Editing a nanobody against a YerC/YecD family protein

The surface covered by this nanobody combined helical faces, a short alanine- and glycine-containing loop, and the tail of its target, a YerC/YecD family TrpR-related protein from Pseudomonadota. All structures and binding effects here were computed, and would need confirming by experiment.

The target sequence was: MLADDLAEAIALLRNAGDARALLADLCTPAEVHSLAERWQVAKLLDAGAMTYREIHDATGVSTTTIVRVARFLRQENNGGYRMLLDRVGGKL

The starting nanobody, numbered sequentially along its chain, was: QVQLQESGGGLVQPGGSLRLSCAASGSEYRILVMGWYRQPPGKQREWVATILYDGTTFYADSVKGRFAISRDNAKNTVYLQMNDLKPEDTAVYYCNAHVRGRNSWGQGTQVTVSS

Predicted structure:
Amino acid sequence: MLADDLAEAIALLRNAGDARALLADLCTPAEVHSLAERWQVAKLLDAGAMTYREIHDATGVSTTTIVRVARFLRQENNGGYRMLLDRVGGKL
Amino acid sequence: QVQLQESGGGLVQPGGSLRLSCAASGSEYRILVMGWYRQPPGKQREWVATILYDGTTFYADSVKGRFAISRDNAKNTVYLQMNDLKPEDTAVYYCNAHVRGRNSWGQGTQVTVSS
């Protein structure tokens, strides 16, 4: 499947430089921005101390997007946000 | 368990400045998100400012331009520089840190802005 082939390719990235280069080629600037907003929102939602309105006011990200990120972080079983948040907040 | 210790509160005249500090200890993990909240007398707690591990900052509209949040990742310490203080900034200020799915809160430090 196309998505599985892409996932295998992404798994070959070694560092942030490789990831930045791939995103620049693969995505439009608007698409990269949208992905970056979702990631930022995921970090803020995981912290759990800001309301959706506060996140919207602070970031400018639509409430529709915030709700969707919250669903994928907390309710869906994909685990992508959880896995990466745990790695970024890894052991010192 | 992450433990948070606030300091730097006090009594100050309108227009004055204070610098709050909050040291986090006991975490084996990076603290991805730290922030400041406040509870004015007789009101509910409200968000003030947030800082991410990478230094990205966010502010409530009521403090934007007057307050500056910063952090020292090596010391797991977050700071809040409060300038041009107004009577409506009077509150107990709480430090918050998020680690591995859990939020920790400090005991709070009183800030009073009165002439």
């Amino acid at each position: 499947m196309l998505a599985d082939d892409l996932a295998e390719a992404i798994a070959l990235l070694r560092n942030a430089g490789d990831a930045r280069a791939l995103l620049a080629d693969l995505c439009t600037p608007a698409e990269v921005h949208s992905l970056a907003e979702r990631w930022q929102v995921a970090k803020l939602l995981d912290a759990g101390a800001m309301t959706y309105r506060e996140i919207h006011d602070a970031t400018g990200v639509s409430t529709t997007t915030i709700v969707r990120v919250a669903r994928f972080l907390r309710q869906e079983n994909n685990g992508g946000y959880r896995m990466l948040l745990d790695r970024v907040g890894g052991k010192l | 368990q992450v433990q948070l210790q606030e300091s730097g509160g006090g009594l100050v005249q309108p227009g004055g400045s204070l610098r709050l500090s909050c040291a986090a200890s006991g975490s084996e993990y990076r603290i991805l998100v730290m922030g400041w909240y406040r509870q004015p007398p007789g009101k509910q707690r409200e968000w003030v400012a947030t800082i991410l591990y990478d230094g990205t900052t966010f502010y409530a509209d009521s403090v934007k331009g007057r307050f500056a949040i910063s952090r020292d990742n090596a010391k797991n310490t977050v700071y809040l520089q409060m300038n041009d203080l107004k009577p409506e900034d009077t509150a107990v200020y709480y430090c918050n840190a998020h680690v591995r799915g859990r939020n920790s809160w400090g005991q709070g430090t009183q800030v009073t802005v009165s002439s």

Initially, the binder's CDR1 followed the target's tail, from V88 to L92. Framework residues and CDR2 covered the region around the target's L44, M50 and A58, while CDR3 reached its D46, A47 and D86.

The first round tried Y29V+L32N, and predicted affinity was lower. These CDR1 residues had rested against the target's tail, Y29 along G89 to K91 and L32 against L85, V88 and G89. A smaller side chain and a polar one may have covered that stretch poorly, but the new pose was too uncertain to tell. The start remained the running best.

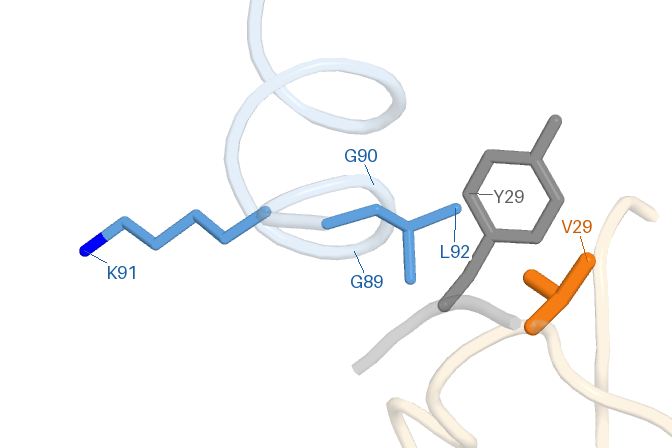
Y29V beside the target's G89 to L92, with the old side chain gray, the new one orange and target residues blue. These views use one predicted model apiece and draw its polar contacts as dashes; the text counts only contacts that most of the models share.

Next came L32Y+F58S, which was predicted to bind much more weakly. In CDR2, F58 had covered the target's Q40, L44, A58 and T59. Serine offered little nonpolar surface in its place, while tyrosine added bulk at 32. No reliable pose emerged to separate their effects.

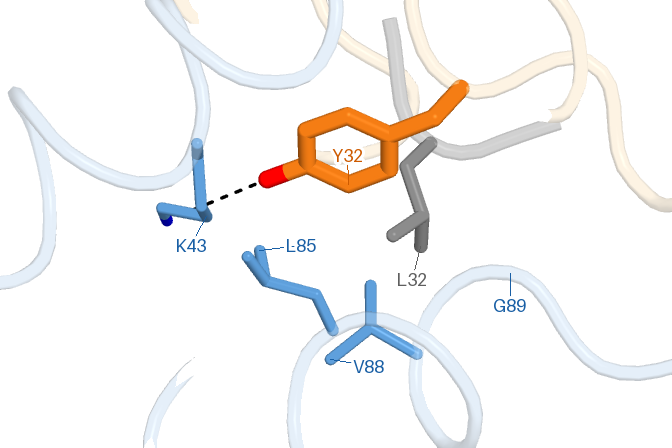
L32Y with the target's K43, L85, V88 and G89.

Y29D+V33Y was expected to reduce affinity. Aspartate replaced the ring lying along the target's tail, and tyrosine replaced a compact CDR1 valine touching the target's A47. Lost coverage or crowding could have been responsible, though the placement was uncertain.

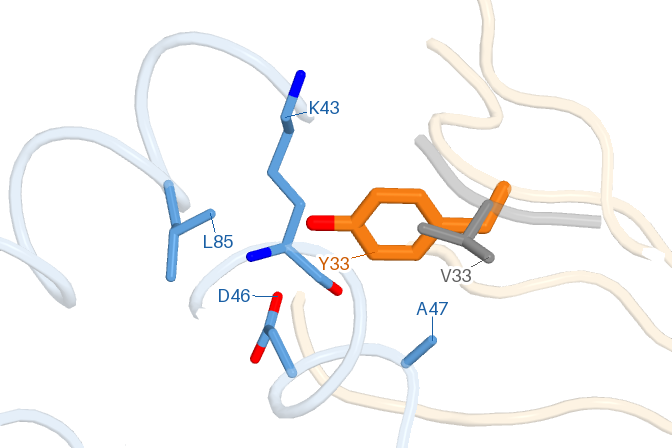
V33Y among the target's K43, D46, A47 and L85.

For R30K+L52N, the predicted effect was negative. The binder's R30 had hydrogen-bonded to the target's V88 and G90 backbones, and L52 in CDR2 had grazed its Q40, K43 and L44. Lysine kept the charge but lacked arginine's broad hydrogen-bonding group, and asparagine was more polar than leucine. Without a dependable pose, either remained a possible cause.

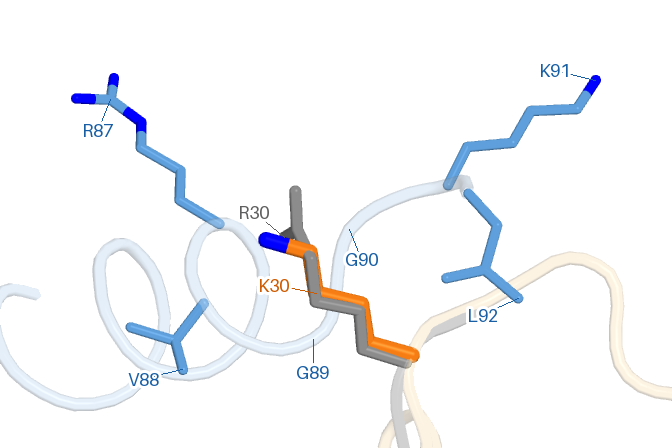
R30K alongside the target's R87 to L92.

Round five combined L32Q+F58S, and predicted affinity was far lower. Both edits put polar groups where hydrophobic side chains had met the target, around V88 and L44 respectively. That probably sacrificed nonpolar contact, although the model could not settle on a pose.

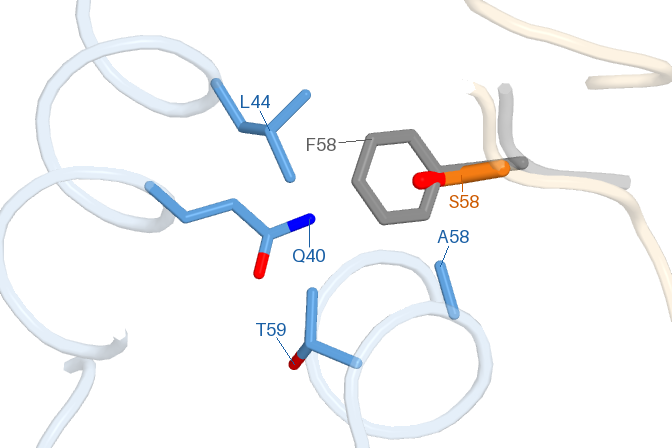
F58S facing the target's Q40, L44, A58 and T59.

D54E+F58N+R100L was predicted to weaken binding sharply. The binder's D54, in CDR2, had only brushed the target's K43. The other edits seemed more consequential, removing the ring at 58 and the CDR3 arginine's salt bridge to the target's D86. The resulting arrangement was unclear.

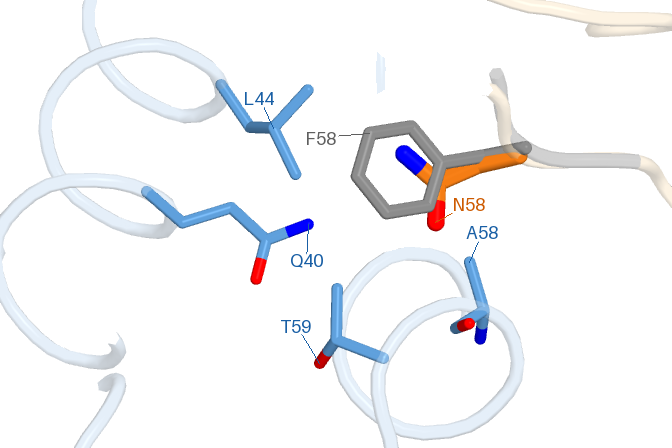
F58N near the target's Q40, L44, A58 and T59.

With L32W+N96E+N103L, the nanobody was predicted to bind far more weakly. Tryptophan brought bulk beside the target's V88. In CDR3, glutamate put a charge near the target's A49, and leucine could not reproduce N103's hydrogen bond to the A47 backbone. No trustworthy pose showed which mattered.

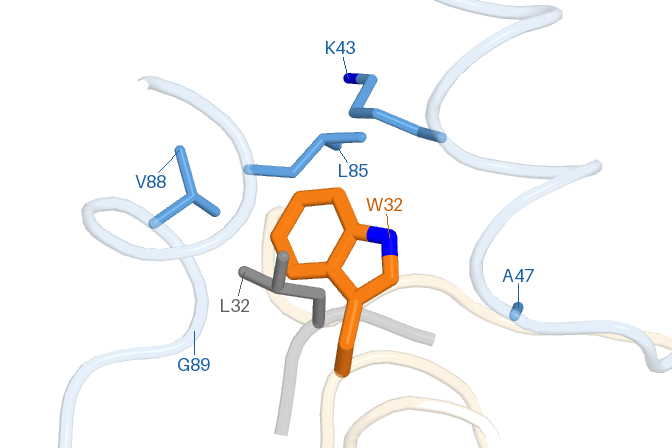
L32W among the target's K43, A47, L85, V88 and G89.

F58T+R100Y was expected to reduce affinity greatly, and its pose was also doubtful. Tyrosine could not form a salt bridge with the target's D86, and threonine offered little cover for its L44. Every small polar replacement at binder position 58 had fared badly, though always alongside other edits. The start was still the running best.

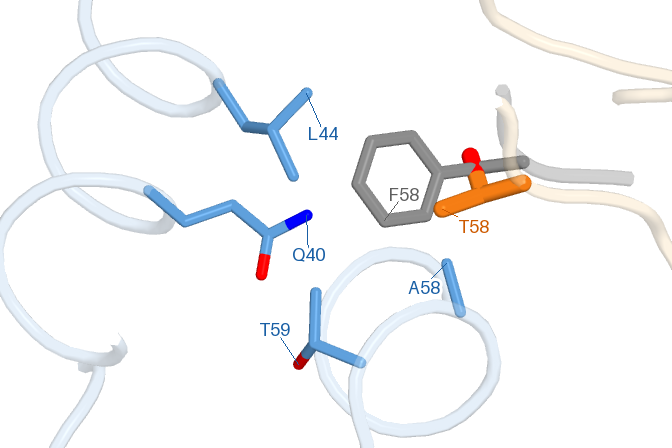
F58T opposite the target's Q40, L44, A58 and T59.

Round nine tried V33T+F58L+H98G, and predicted affinity was higher. T33 kept the contact with the target's A47. L58 lost the target's Q40 but still covered L44, A58 and T59, suggesting that an aliphatic side chain sufficed. In CDR3, glycine gave up H98's hydrogen bonds to the target's D46 and A47, while the binder's Y37 gained one to the M50 backbone. Removing histidine may have let the surfaces settle differently, but no edit was isolated. This became the running best.

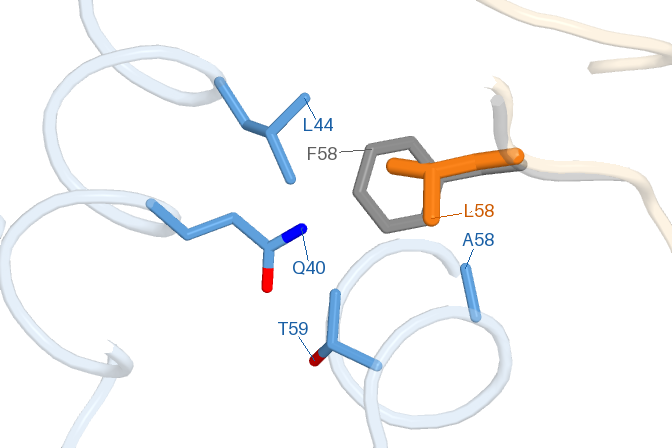
F58L against the target's Q40, L44, A58 and T59.

Adding S27H+T50R was predicted to weaken binding. Position 27 in CDR1 still only skimmed the target's L92. The CDR2 arginine made fuller contact with the target's M50, but the binder's Y37 lost its bond to that residue's backbone, and W105 lost contact with the target's A49. The longer side chain may have displaced its neighbors, and the pair was dropped.

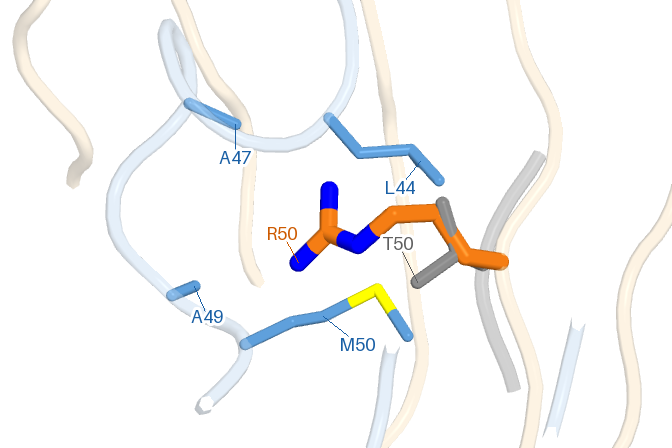
T50R beside the target's L44, A47, A49 and M50.

The CDR3 pair V99S+N103S was expected to enhance affinity. Valine had scarcely reached the target's A47, whereas S99 formed a backbone-to-backbone hydrogen bond with it. Position 103 exchanged a hydrogen bond to the target's G48 backbone for contact with A49. The binder's L32 also reached A47, and Y37 switched its hydrogen bond from the target's M50 to E54. Smaller side chains apparently let CDR3 nestle against the target's loop. This was the new running best.

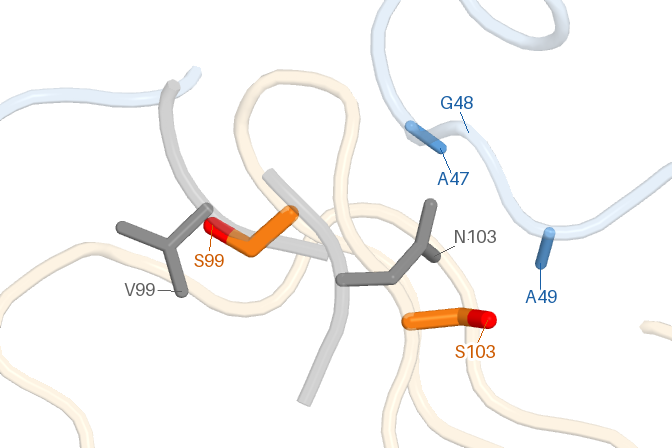
N103S and V99S along the target's A47, G48 and A49.

Y29L+R30T gave a lower predicted affinity. Y29 had touched the target's K91, and R30 had bonded to its V88 and G90 backbones. Neither replacement kept a steady contact, and the binder's E28 lost its backbone bond to the target's L92. New contacts from the binder's Y53 to K43 and V88 apparently did not compensate for releasing the tail, so the edits were discarded.

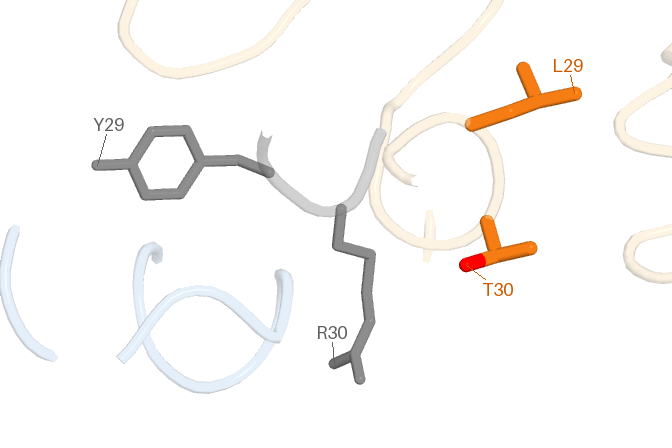
R30T and Y29L, with the old binder laid onto the new pose and no target residue near enough to draw.

For G98Y+G101S+S103T, the predicted effect was strongly negative. Y98 hydrogen-bonded to the target's D46, and T103 to its A47 backbone. However, position 101 lost its backbone bond to D46, the binder's L32 left A47, and Y37 let go of the target's E54. Larger CDR3 side chains seemed to gain local bonds at the expense of the wider fit. The running best stood.

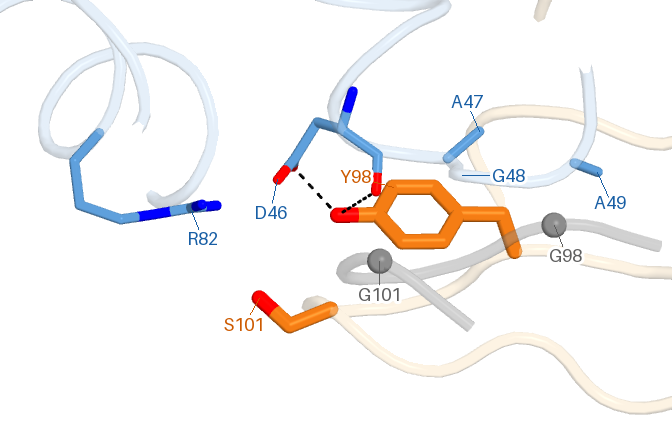
G98Y and G101S near the target's D46 to A49 and R82.

T57P+S103V was predicted to bind more tightly. Position 57 in CDR2 had no lasting target contact before or after. V103 kept serine's contact with the target's A49, offering a more nonpolar partner for its methyl group, and the binder's W47 gained contact with the target's D57. Valine's packing or proline's stiffness could have helped, and both went into the running best.

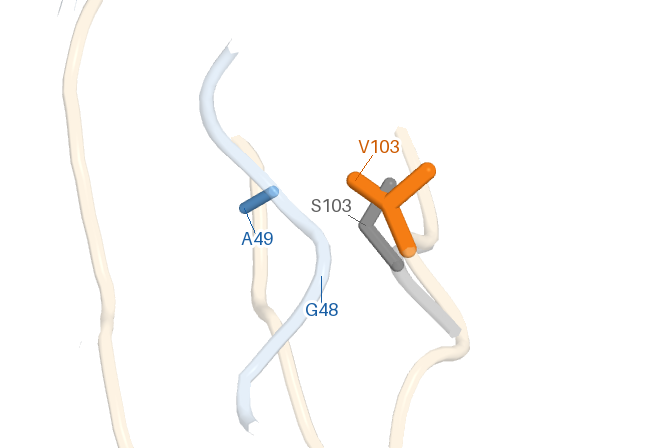
S103V next to the target's G48 and A49.

P57A+L58F left predicted affinity about the same. Alanine, like proline, stayed off the target, while phenylalanine regained the target's Q40 and T59 alongside L44 and A58. Unless the effects cancelled, neither proline nor the choice between leucine and phenylalanine mattered much. The running best was unchanged.

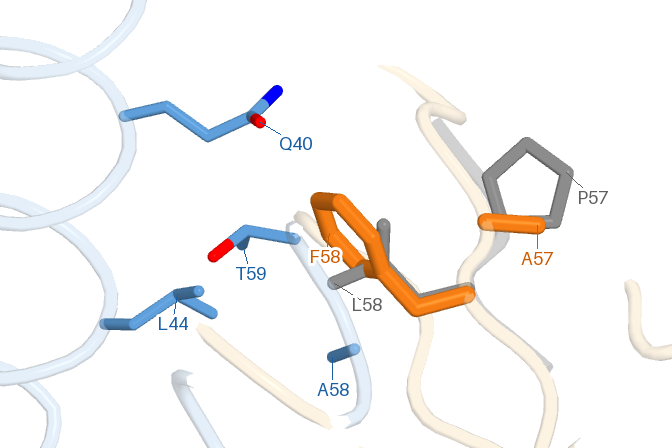
L58F and P57A with the target's Q40, L44, A58 and T59.

L58F+G98H+V103N restored three starting residues and was predicted to weaken binding greatly. F58 again broadened its contact, and H98 and N103 recovered their hydrogen bonds to the target's D46 and A47. Yet the binder's L32 lost A47, Y37 lost the target's E54, and the binder's D61 approached the like-charged D57. Since phenylalanine had just been tolerated, the CDR3 edits were the likelier cause. None was kept.

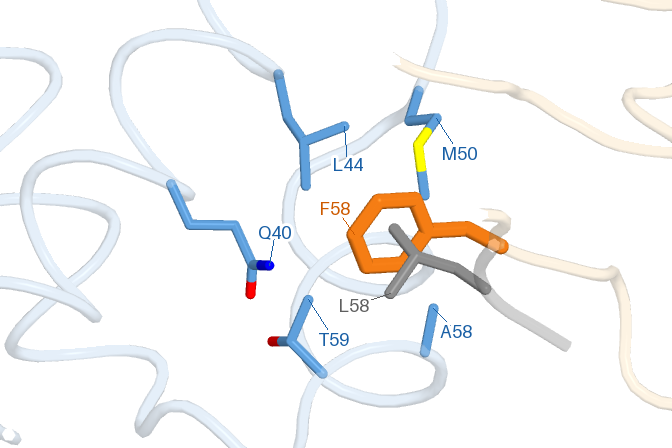
L58F among the target's Q40, L44, M50, A58 and T59.

With L32H+G98L, predicted affinity was much lower. Histidine put a polar ring where leucine had bridged the target's A47 and V88, and leucine filled the space that glycine had left beside A47 and A49. Crowding was plausible, but the pose was unresolved, and these edits were dropped too.

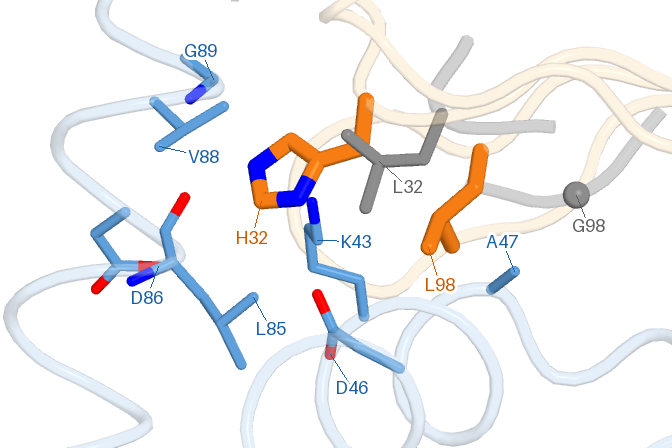
L32H and G98L with nearby target residues, including D46, A47, L85 and V88.

The best design overall came from round fourteen and carried V33T+T57P+F58L+H98G+V99S+N103V. It was predicted to bind far more tightly than the start, with a confidently modelled interface.

Its sequence was: QVQLQESGGGLVQPGGSLRLSCAASGSEYRILTMGWYRQPPGKQREWVATILYDGTPLYADSVKGRFAISRDNAKNTVYLQMNDLKPEDTAVYYCNAGSRGRVSWGQGTQVTVSS

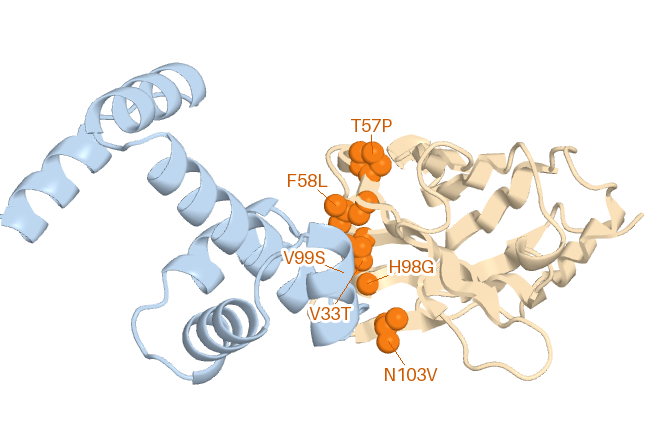
The final complex, with the target pale blue, the binder pale orange and side chains that differ from the start as orange spheres.

Taken together, the predictions favored a compact CDR3 against the target's D46 to A49, with glycine at 98, backbone hydrogen bonds from S99 and G101, and valine at 103. They favored leucine or phenylalanine at binder position 58 over the target's L44 and A58, leucine at 32 between its A47 and V88, and a small residue at 33. The binder's Y29 and R30 held the tail, framework Y37 and W47 covered the region around the target's E54, and R100 paired with its D86.

The changes to avoid were small polar residues at 58, polar or bulky ones at 32, shorter ones at 29 and 30, arginine at 50, and bulk at 98, even when it added hydrogen bonds. Because every round combined edits, these preferences remained inferences about individual positions.